The target was a helix-turn-helix domain-containing protein from Azospirillum, and the sequence used may be just one domain of it. The site ran across a helix and the neighbouring strand, with polar loops and a small hydrophobic patch alongside. All structures and binding effects described here were predicted computationally, not measured.

Target sequence: MRIEAAMYHHDDHLSRAVSTDRDITLEALRVFTYLSRRLHYDRPIPVLQSELADALGMQRPNVNRAIKLLETKQILLRESKLGRAITFRLNPELGSRAA

Starting antibody Fv: VH: QVQLQESGPGLVKPSETLSLTCTVSGGSVSDDYTYWGWIRQPPGKGLEWIGSIVLGRITYYNPSLKSRVTISVDTSKNQFSLKMNSMTAADTAVYYCARAGPLTDKNGRIRVYGAFDYWGQGTLVTVSS VL: QSALTQPPSVSGAPGQRVAISCTGSSANIRRYSRIHWYQQLPRTAPKLLIYGGSNRPSGVPDRFSGSQSGTSASLVITGLQPEDEADYFCQSNELLFKSTVFGTGTKVTVL

Numbering runs sequentially along each chain rather than following an antibody scheme. Antibody residues are marked heavy or light, and unmarked residues belong to the target. Each trial was compared with the reference, meaning the best design up to that point, initially the starting Fv.

Trial 1 combined heavy L55S with light R31H and was predicted to weaken binding. Heavy Leu55 in CDR-H2 had packed against target Lys68, while light Arg31 in CDR-L1 had only grazed Ala98. Serine offers little to the aliphatic stem of a lysine, which may have mattered, but the variant gave no reliable pose to check.

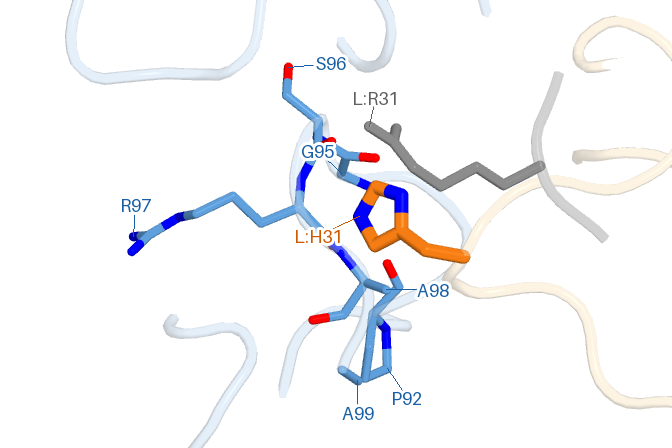
Light R31H is overlaid on the earlier pose near target Ser96, Arg97 and Ala98, with the old side chain gray, the new one orange and target residues blue. In every panel, a dashed line is a polar contact in that particular model; the description keeps to bonds found in a majority of the models.

In trial 2, light S54N and light F97P together lowered predicted binding. Light Ser54 in CDR-L2 had no consistent contact, whereas light Phe97 in CDR-L3 had rested on target Lys73 and Gln74. Proline removes that ring and constrains the loop, making it the likelier culprit, though the new complex could not be placed with confidence.

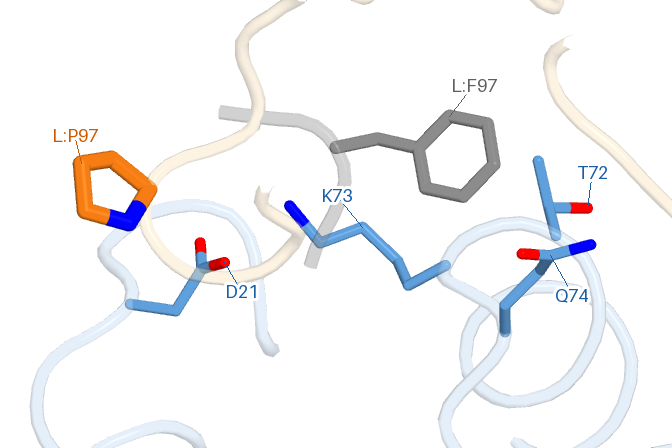
Light F97P is overlaid on the earlier pose beside target Asp21, Lys73 and Gln74.

Trial 3 made heavy Y35F, L55F and R111N, and predicted binding fell sharply. Heavy Tyr35 in CDR-H1 had hydrogen-bonded to the backbone of target Thr72, and heavy Arg111 in CDR-H3 had formed a salt bridge with Glu71 and paired its backbone with Arg78. Phenylalanine lacks the hydroxyl, and asparagine lacks the charge and reach. With the Lys68 contact also altered and no trustworthy pose, the causes could not be separated.

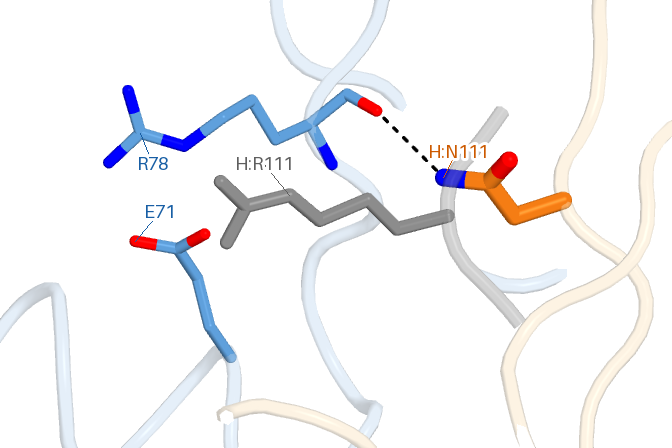
Heavy R111N is shown with target Glu71 and Arg78.

Heavy I58R, heavy Y113P and light F97L, tested in trial 4, were predicted to weaken binding. Heavy Ile58 in CDR-H2 had packed on target Asp23, and heavy Tyr113 in CDR-H3 had hydrogen-bonded to Glu71 and, like light Phe97, leaned on Gln74. Removing both rings plausibly cost more than an arginine near Asp23 could repay, but the binding geometry was unresolved.

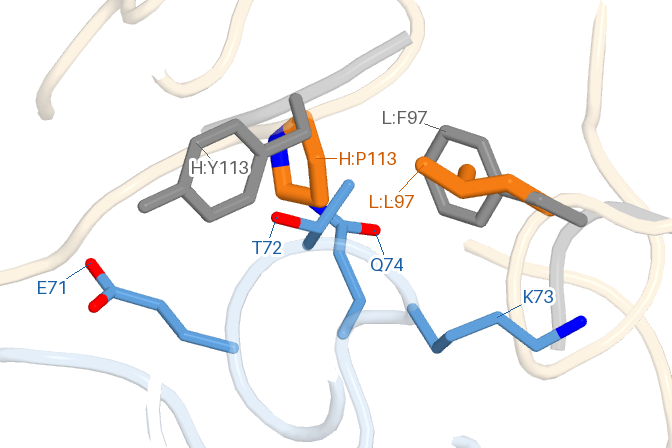
Heavy Y113P and light F97L are overlaid on the earlier pose near target Glu71, Lys73 and Gln74.

Trial 5 paired heavy Y33L with heavy I110W and was predicted to weaken binding greatly. Heavy Tyr33 in CDR-H1 had lain across target Lys68, Glu71 and Thr72 and hydrogen-bonded to Arg78, which leucine's side chain cannot do. Heavy Ile110 in CDR-H3 had fitted against Leu77 and Glu79, where tryptophan may have been too bulky. No dependable pose emerged.

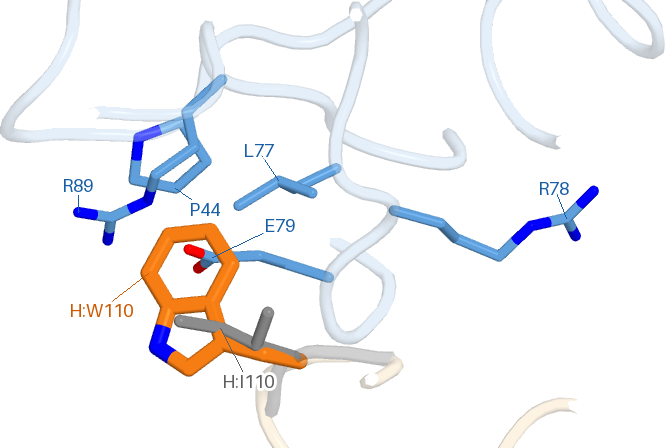
Heavy I110W is overlaid on the earlier pose near target Leu77, Glu79 and Arg89.

For trial 6, the edits were heavy Y33W, heavy Y60Q and light F97S, and predicted binding weakened. Heavy Tyr60 in CDR-H2 had hydrogen-bonded to target Asp23 and Lys73. Glutamine shortened that side chain, tryptophan enlarged the ring on the helix, and serine removed the ring over Lys73 and Gln74. Without a settled pose, any of these could have been responsible.

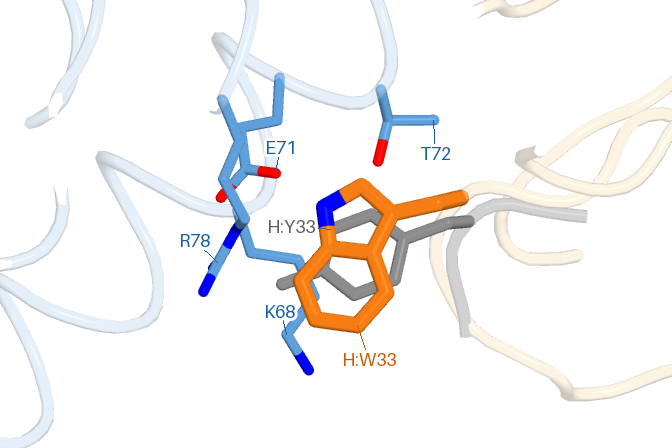
Heavy Y33W is shown with target Lys68, Glu71, Thr72 and Arg78.

Trial 7 introduced heavy Y60N and light L96I, which were predicted to strengthen binding and were both carried into the new reference. Heavy Asn60 only brushed target Asp23, giving up the tyrosine's hydrogen bonds. In CDR-L3, light Leu96 had packed on Ala17, Asp21 and Ile75, with a backbone hydrogen bond to Lys73, while light Ile96 sat on His13 and Ala17.

Those local changes did not explain the gain, but the whole pose had shifted. Light Arg31 now packed on Glu93 and Leu94, heavy Tyr35 traded its Thr72 packing for a hydrogen bond to Gln74, and light Phe97 left Gln74. The benefit may have come from this reseating.

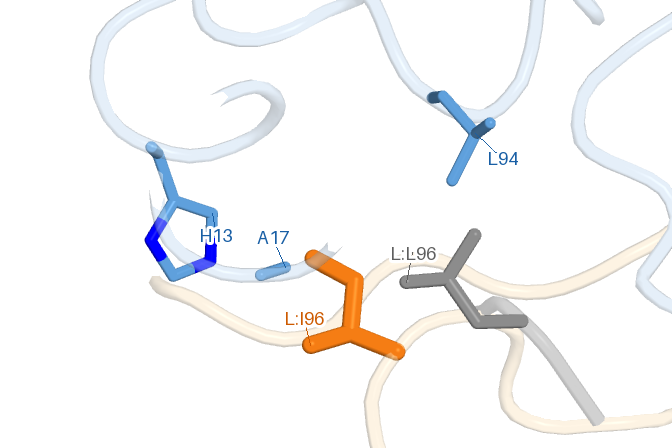
Light L96I is shown with target His13, Ala17 and Leu94, with the old binder overlaid on the new pose.

In trial 8, heavy I58S, heavy Y113R and light L95I caused a large drop in predicted binding. Heavy Ile58 had still packed on target Asp23, heavy Tyr113 had covered Glu71, Gln74 and Leu77, and light Leu95 in CDR-L3 had touched Gln74, Glu93 and Leu94. Arginine could in principle pair with Glu71, but it would replace a flat packing surface with a flexible chain. The new contacts could not be determined.

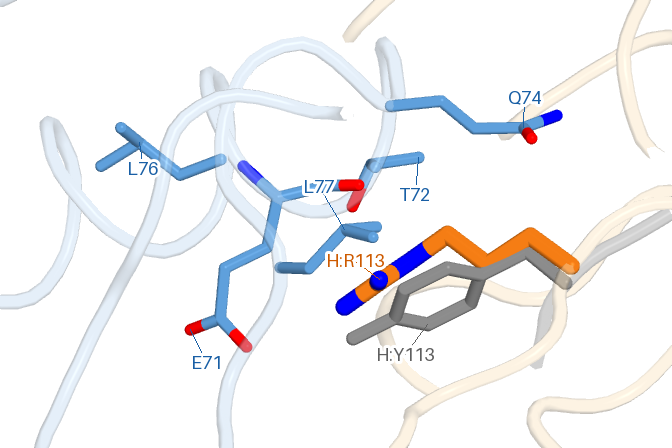
Heavy Y113R is overlaid on the earlier pose near target Glu71, Gln74 and Leu77.

Trial 9, heavy L55Y with heavy V112I, left predicted binding about unchanged, and the reference stayed. Heavy Leu55 had by now packed on target Lys68, Leu69 and Thr72, whereas the tyrosine touched only Thr72, adding a hydrogen bond. In CDR-H3, heavy Val112 had made no lasting contact, but the larger isoleucine reached Thr72. Gains and losses may have cancelled.

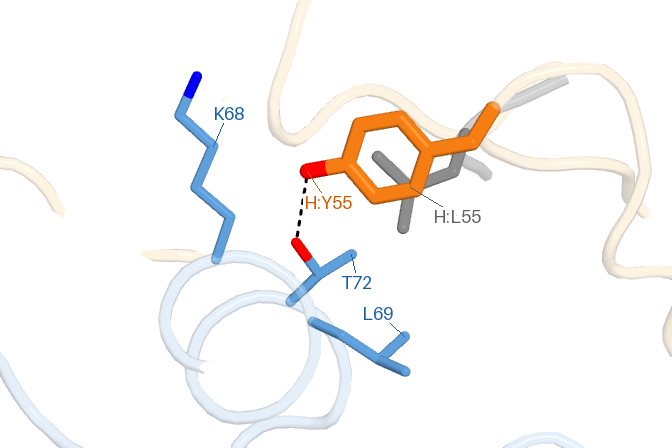
Heavy L55Y is shown with target Lys68, Leu69 and Thr72.

Heavy I110V and light R34L made up trial 10 and were predicted to weaken binding. Heavy Val110 kept the packing on target Glu79, but light Leu34 in CDR-L1 lost the arginine's packing and salt bridge with Glu93. The pose moved, light Arg31 lost its packing on Glu93 and Leu94, and heavy Tyr33 lost its bond to Arg78. Removing the positive partner of Glu93 seemed the likelier cause.

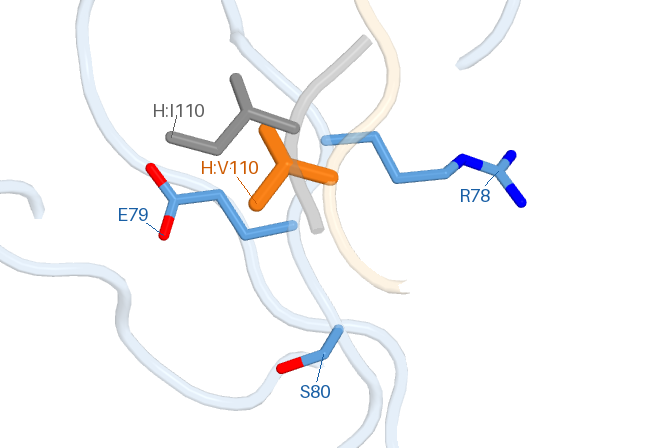
Heavy I110V is shown with target Arg78, Glu79 and Ser80.

Trial 11 brought in heavy R57K, heavy Y113W and light R31Q, and the prediction was for much weaker binding. Heavy Arg57 in CDR-H2 had merely skimmed target Asp23 and Thr25. Light Arg31 had packed on Glu93 and Leu94 and hydrogen-bonded to Ser96 and the Leu94 backbone. Glutamine may have been too short for that job, and tryptophan lacks the hydroxyl that heavy Tyr113 could offer Glu71. The pose was too uncertain to test either idea.

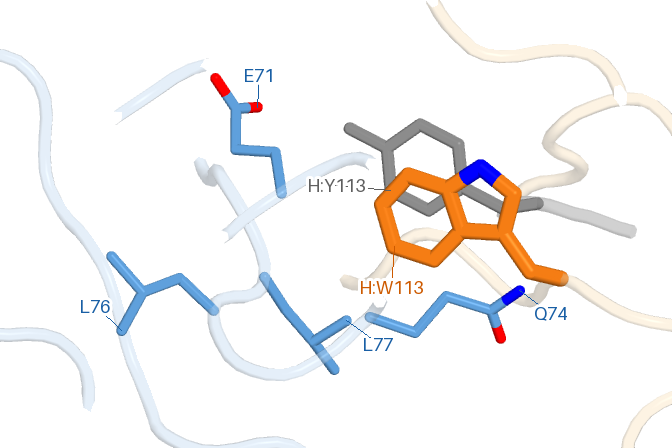
Heavy Y113W is shown with target Glu71, Gln74 and Leu77.

With heavy R109K and light L95V in trial 12, predicted binding held roughly level, and neither edit was kept. Heavy Lys109 in CDR-H3 retained the backbone hydrogen bond to target Ser80 but lost the salt bridge with Glu79. Light Val95 stayed on Gln74 and Leu94 but no longer reached Glu93. New packing by light Tyr32 on Pro92 and light Ile96 on Leu94 may have compensated.

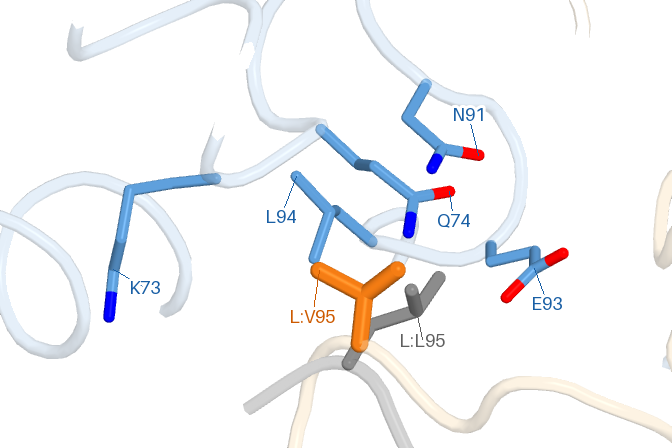
Light L95V is shown with target Gln74, Glu93 and Leu94.

Trial 13 combined heavy R57E, light I96L and light F97P and was predicted to weaken binding. Heavy Glu57 made no stable contact, and the restored light Leu96 packed on target Ala17, Ile75 and Leu94. Light Pro97 just grazed Asp21, replacing a phenylalanine that had no regular contact in this reference. Farther off, heavy Arg109 and heavy Arg111 lost their backbone bonds to Ser80 and Arg78, so the damage may have been indirect.

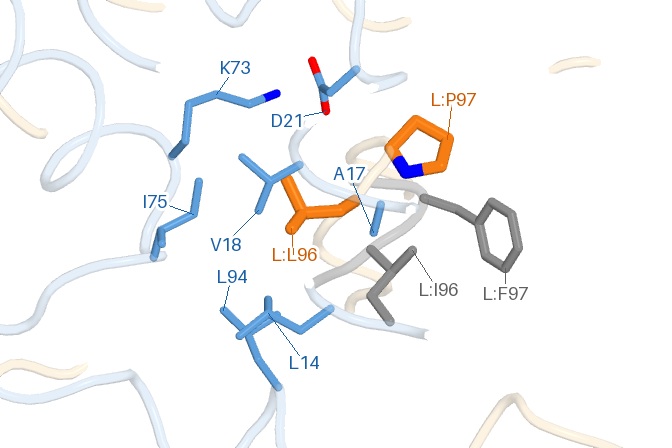
Light I96L and F97P are shown with target Ala17, Asp21, Ile75 and Leu94.

Heavy R57E, heavy V112I and light I96L, in trial 14, were predicted to strengthen binding greatly, and all three entered the reference. The pose shifted again. Heavy Ile112 packed on target Thr72 and Gln74 and made a backbone hydrogen bond to Gln74, where valine had been idle. Light Leu96 left His13, covered Ala17, Asp21, Ile75 and Leu94, and regained its backbone bond to Lys73. Heavy Tyr33 and heavy Tyr35 settled on Thr72, and heavy Asn60 hydrogen-bonded to Asp23, while heavy Glu57 had no steady partner.

Trial 13 had shared two of these edits, so the difference lay in adding heavy Ile112, keeping light Phe97, or both. Since heavy V112I had brought no net gain in trial 9, its value probably depended on the accompanying residues.

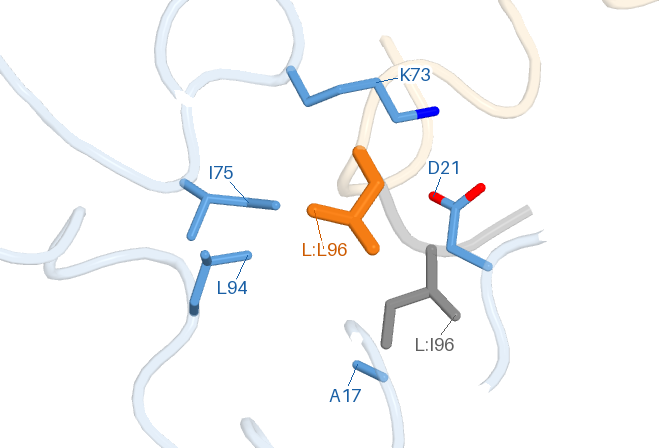
Light I96L is shown with target Ala17, Asp21, Lys73, Ile75 and Leu94, with the old binder overlaid on the new pose.

Trial 15 tested heavy I112N, light L96D and light K98R, and predicted binding dropped steeply. The first two put polar groups where aliphatic side chains had packed, on target Thr72 and Gln74 and on the patch around Ile75. Light Asp96 would also have brought negative charge near Asp21, on which light Lys98 in CDR-L3 had rested. These were plausible penalties, though no clear pose was obtained.

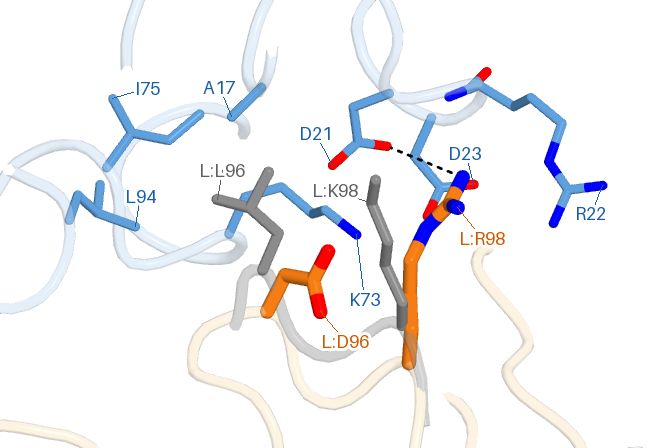
Light L96D and K98R are shown with target Ala17, Asp21, Ile75 and Leu94.

In trial 16, heavy I58D and light K98E were predicted to weaken binding severely. Heavy Ile58 had packed on target Asp23 and light Lys98 on Asp21, so each edit set a carboxylate beside another. Repulsion was the natural inference, but the variant's contacts remained unknown.

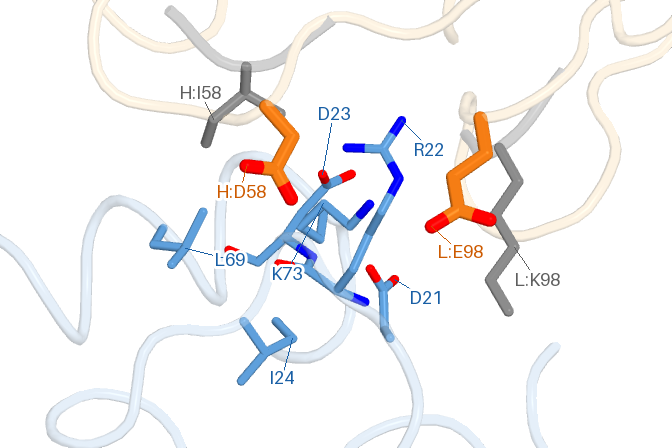
Light K98E and heavy I58D are overlaid on the earlier pose near target Asp21, Arg22 and Asp23.

Trial 17, with heavy L55F, heavy I112V and light R34N, reduced predicted binding. Heavy Phe55 preserved the leucine's packing on target Lys68, Leu69 and Thr72. Heavy Val112, however, lost hold of Thr72 and Gln74, and light Asn34 lost the Glu93 salt bridge. Heavy Tyr33 and heavy Val54 also slipped off Thr72. The losses echoed trials 10 and 14 in suggesting roles for light Arg34 and heavy Ile112, without isolating either.

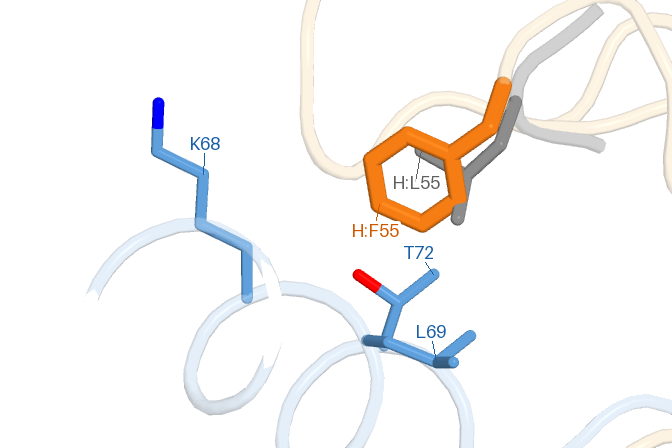
Heavy L55F is shown with target Lys68, Leu69 and Thr72.

Heavy N60R and light K98N, in trial 18, were predicted to weaken binding by a wide margin. Heavy Arg60 replaced a hydrogen bond to target Asp23 with a salt bridge, but its charge lay close to Lys73. Light Asn98 exchanged packing on Asp21 for hydrogen bonds to Asp21 and Lys73. Meanwhile, light Phe97 came off Lys73 and heavy Tyr33 off Thr72. Repulsion and lost packing apparently outweighed the new polar contacts.

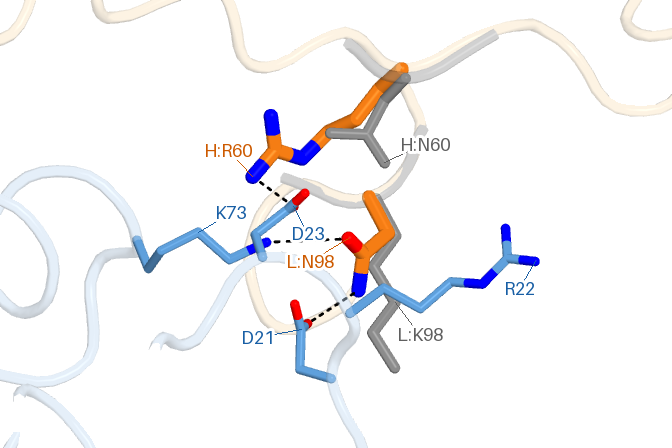
Heavy N60R and light K98N are shown with target Asp21, Asp23 and Lys73.

The best design overall came from trial 14. It had a confidently modelled interface and was predicted to bind much more strongly than the start. It differed by heavy R57E, Y60N and V112I, with light position 96 back at leucine.

Final design: VH: QVQLQESGPGLVKPSETLSLTCTVSGGSVSDDYTYWGWIRQPPGKGLEWIGSIVLGEITNYNPSLKSRVTISVDTSKNQFSLKMNSMTAADTAVYYCARAGPLTDKNGRIRIYGAFDYWGQGTLVTVSS VL: QSALTQPPSVSGAPGQRVAISCTGSSANIRRYSRIHWYQQLPRTAPKLLIYGGSNRPSGVPDRFSGSQSGTSASLVITGLQPEDEADYFCQSNELLFKSTVFGTGTKVTVL

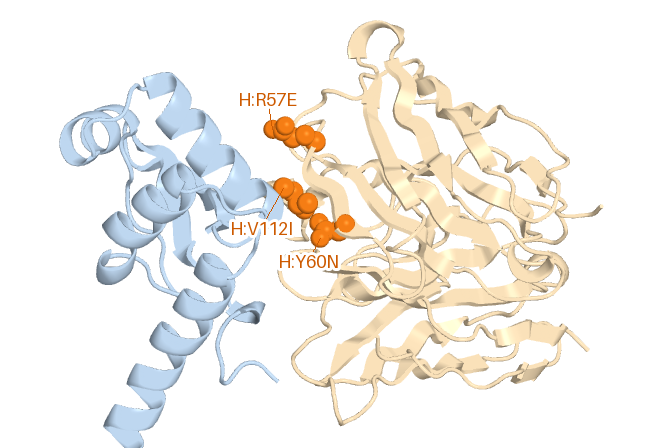
The final complex is shown with the target pale blue, the binder pale orange and the side chains that differ from the start as orange spheres.

Overall, the predictions favored close packing on the target stretch from Lys68 to Gln74. That meant tyrosines at heavy 33 and 35, hydrophobic side chains at heavy 54 and 55, isoleucine at heavy 112 and phenylalanine at light 97. The patch formed by Ala17, Ile75 and Leu94 suited leucine at light 96, with light Leu95 alongside. Complementary charges surrounded this core: heavy Asp32 for Lys68, heavy Arg109 and Arg111 for Glu79, and light Arg34 for Glu93. Near Asp21, Asp23 and Lys73, the favored set was heavy Ile58, a small neutral heavy Asn60 and light Lys98.

The predictions argued against acids facing Asp21 or Asp23, arginine at heavy 60 beside Lys73, polar residues at heavy 112 or light 96, and replacing heavy Tyr33, heavy Tyr113 or light Phe97. Because every trial changed several residues, these preferences were inferred from combinations.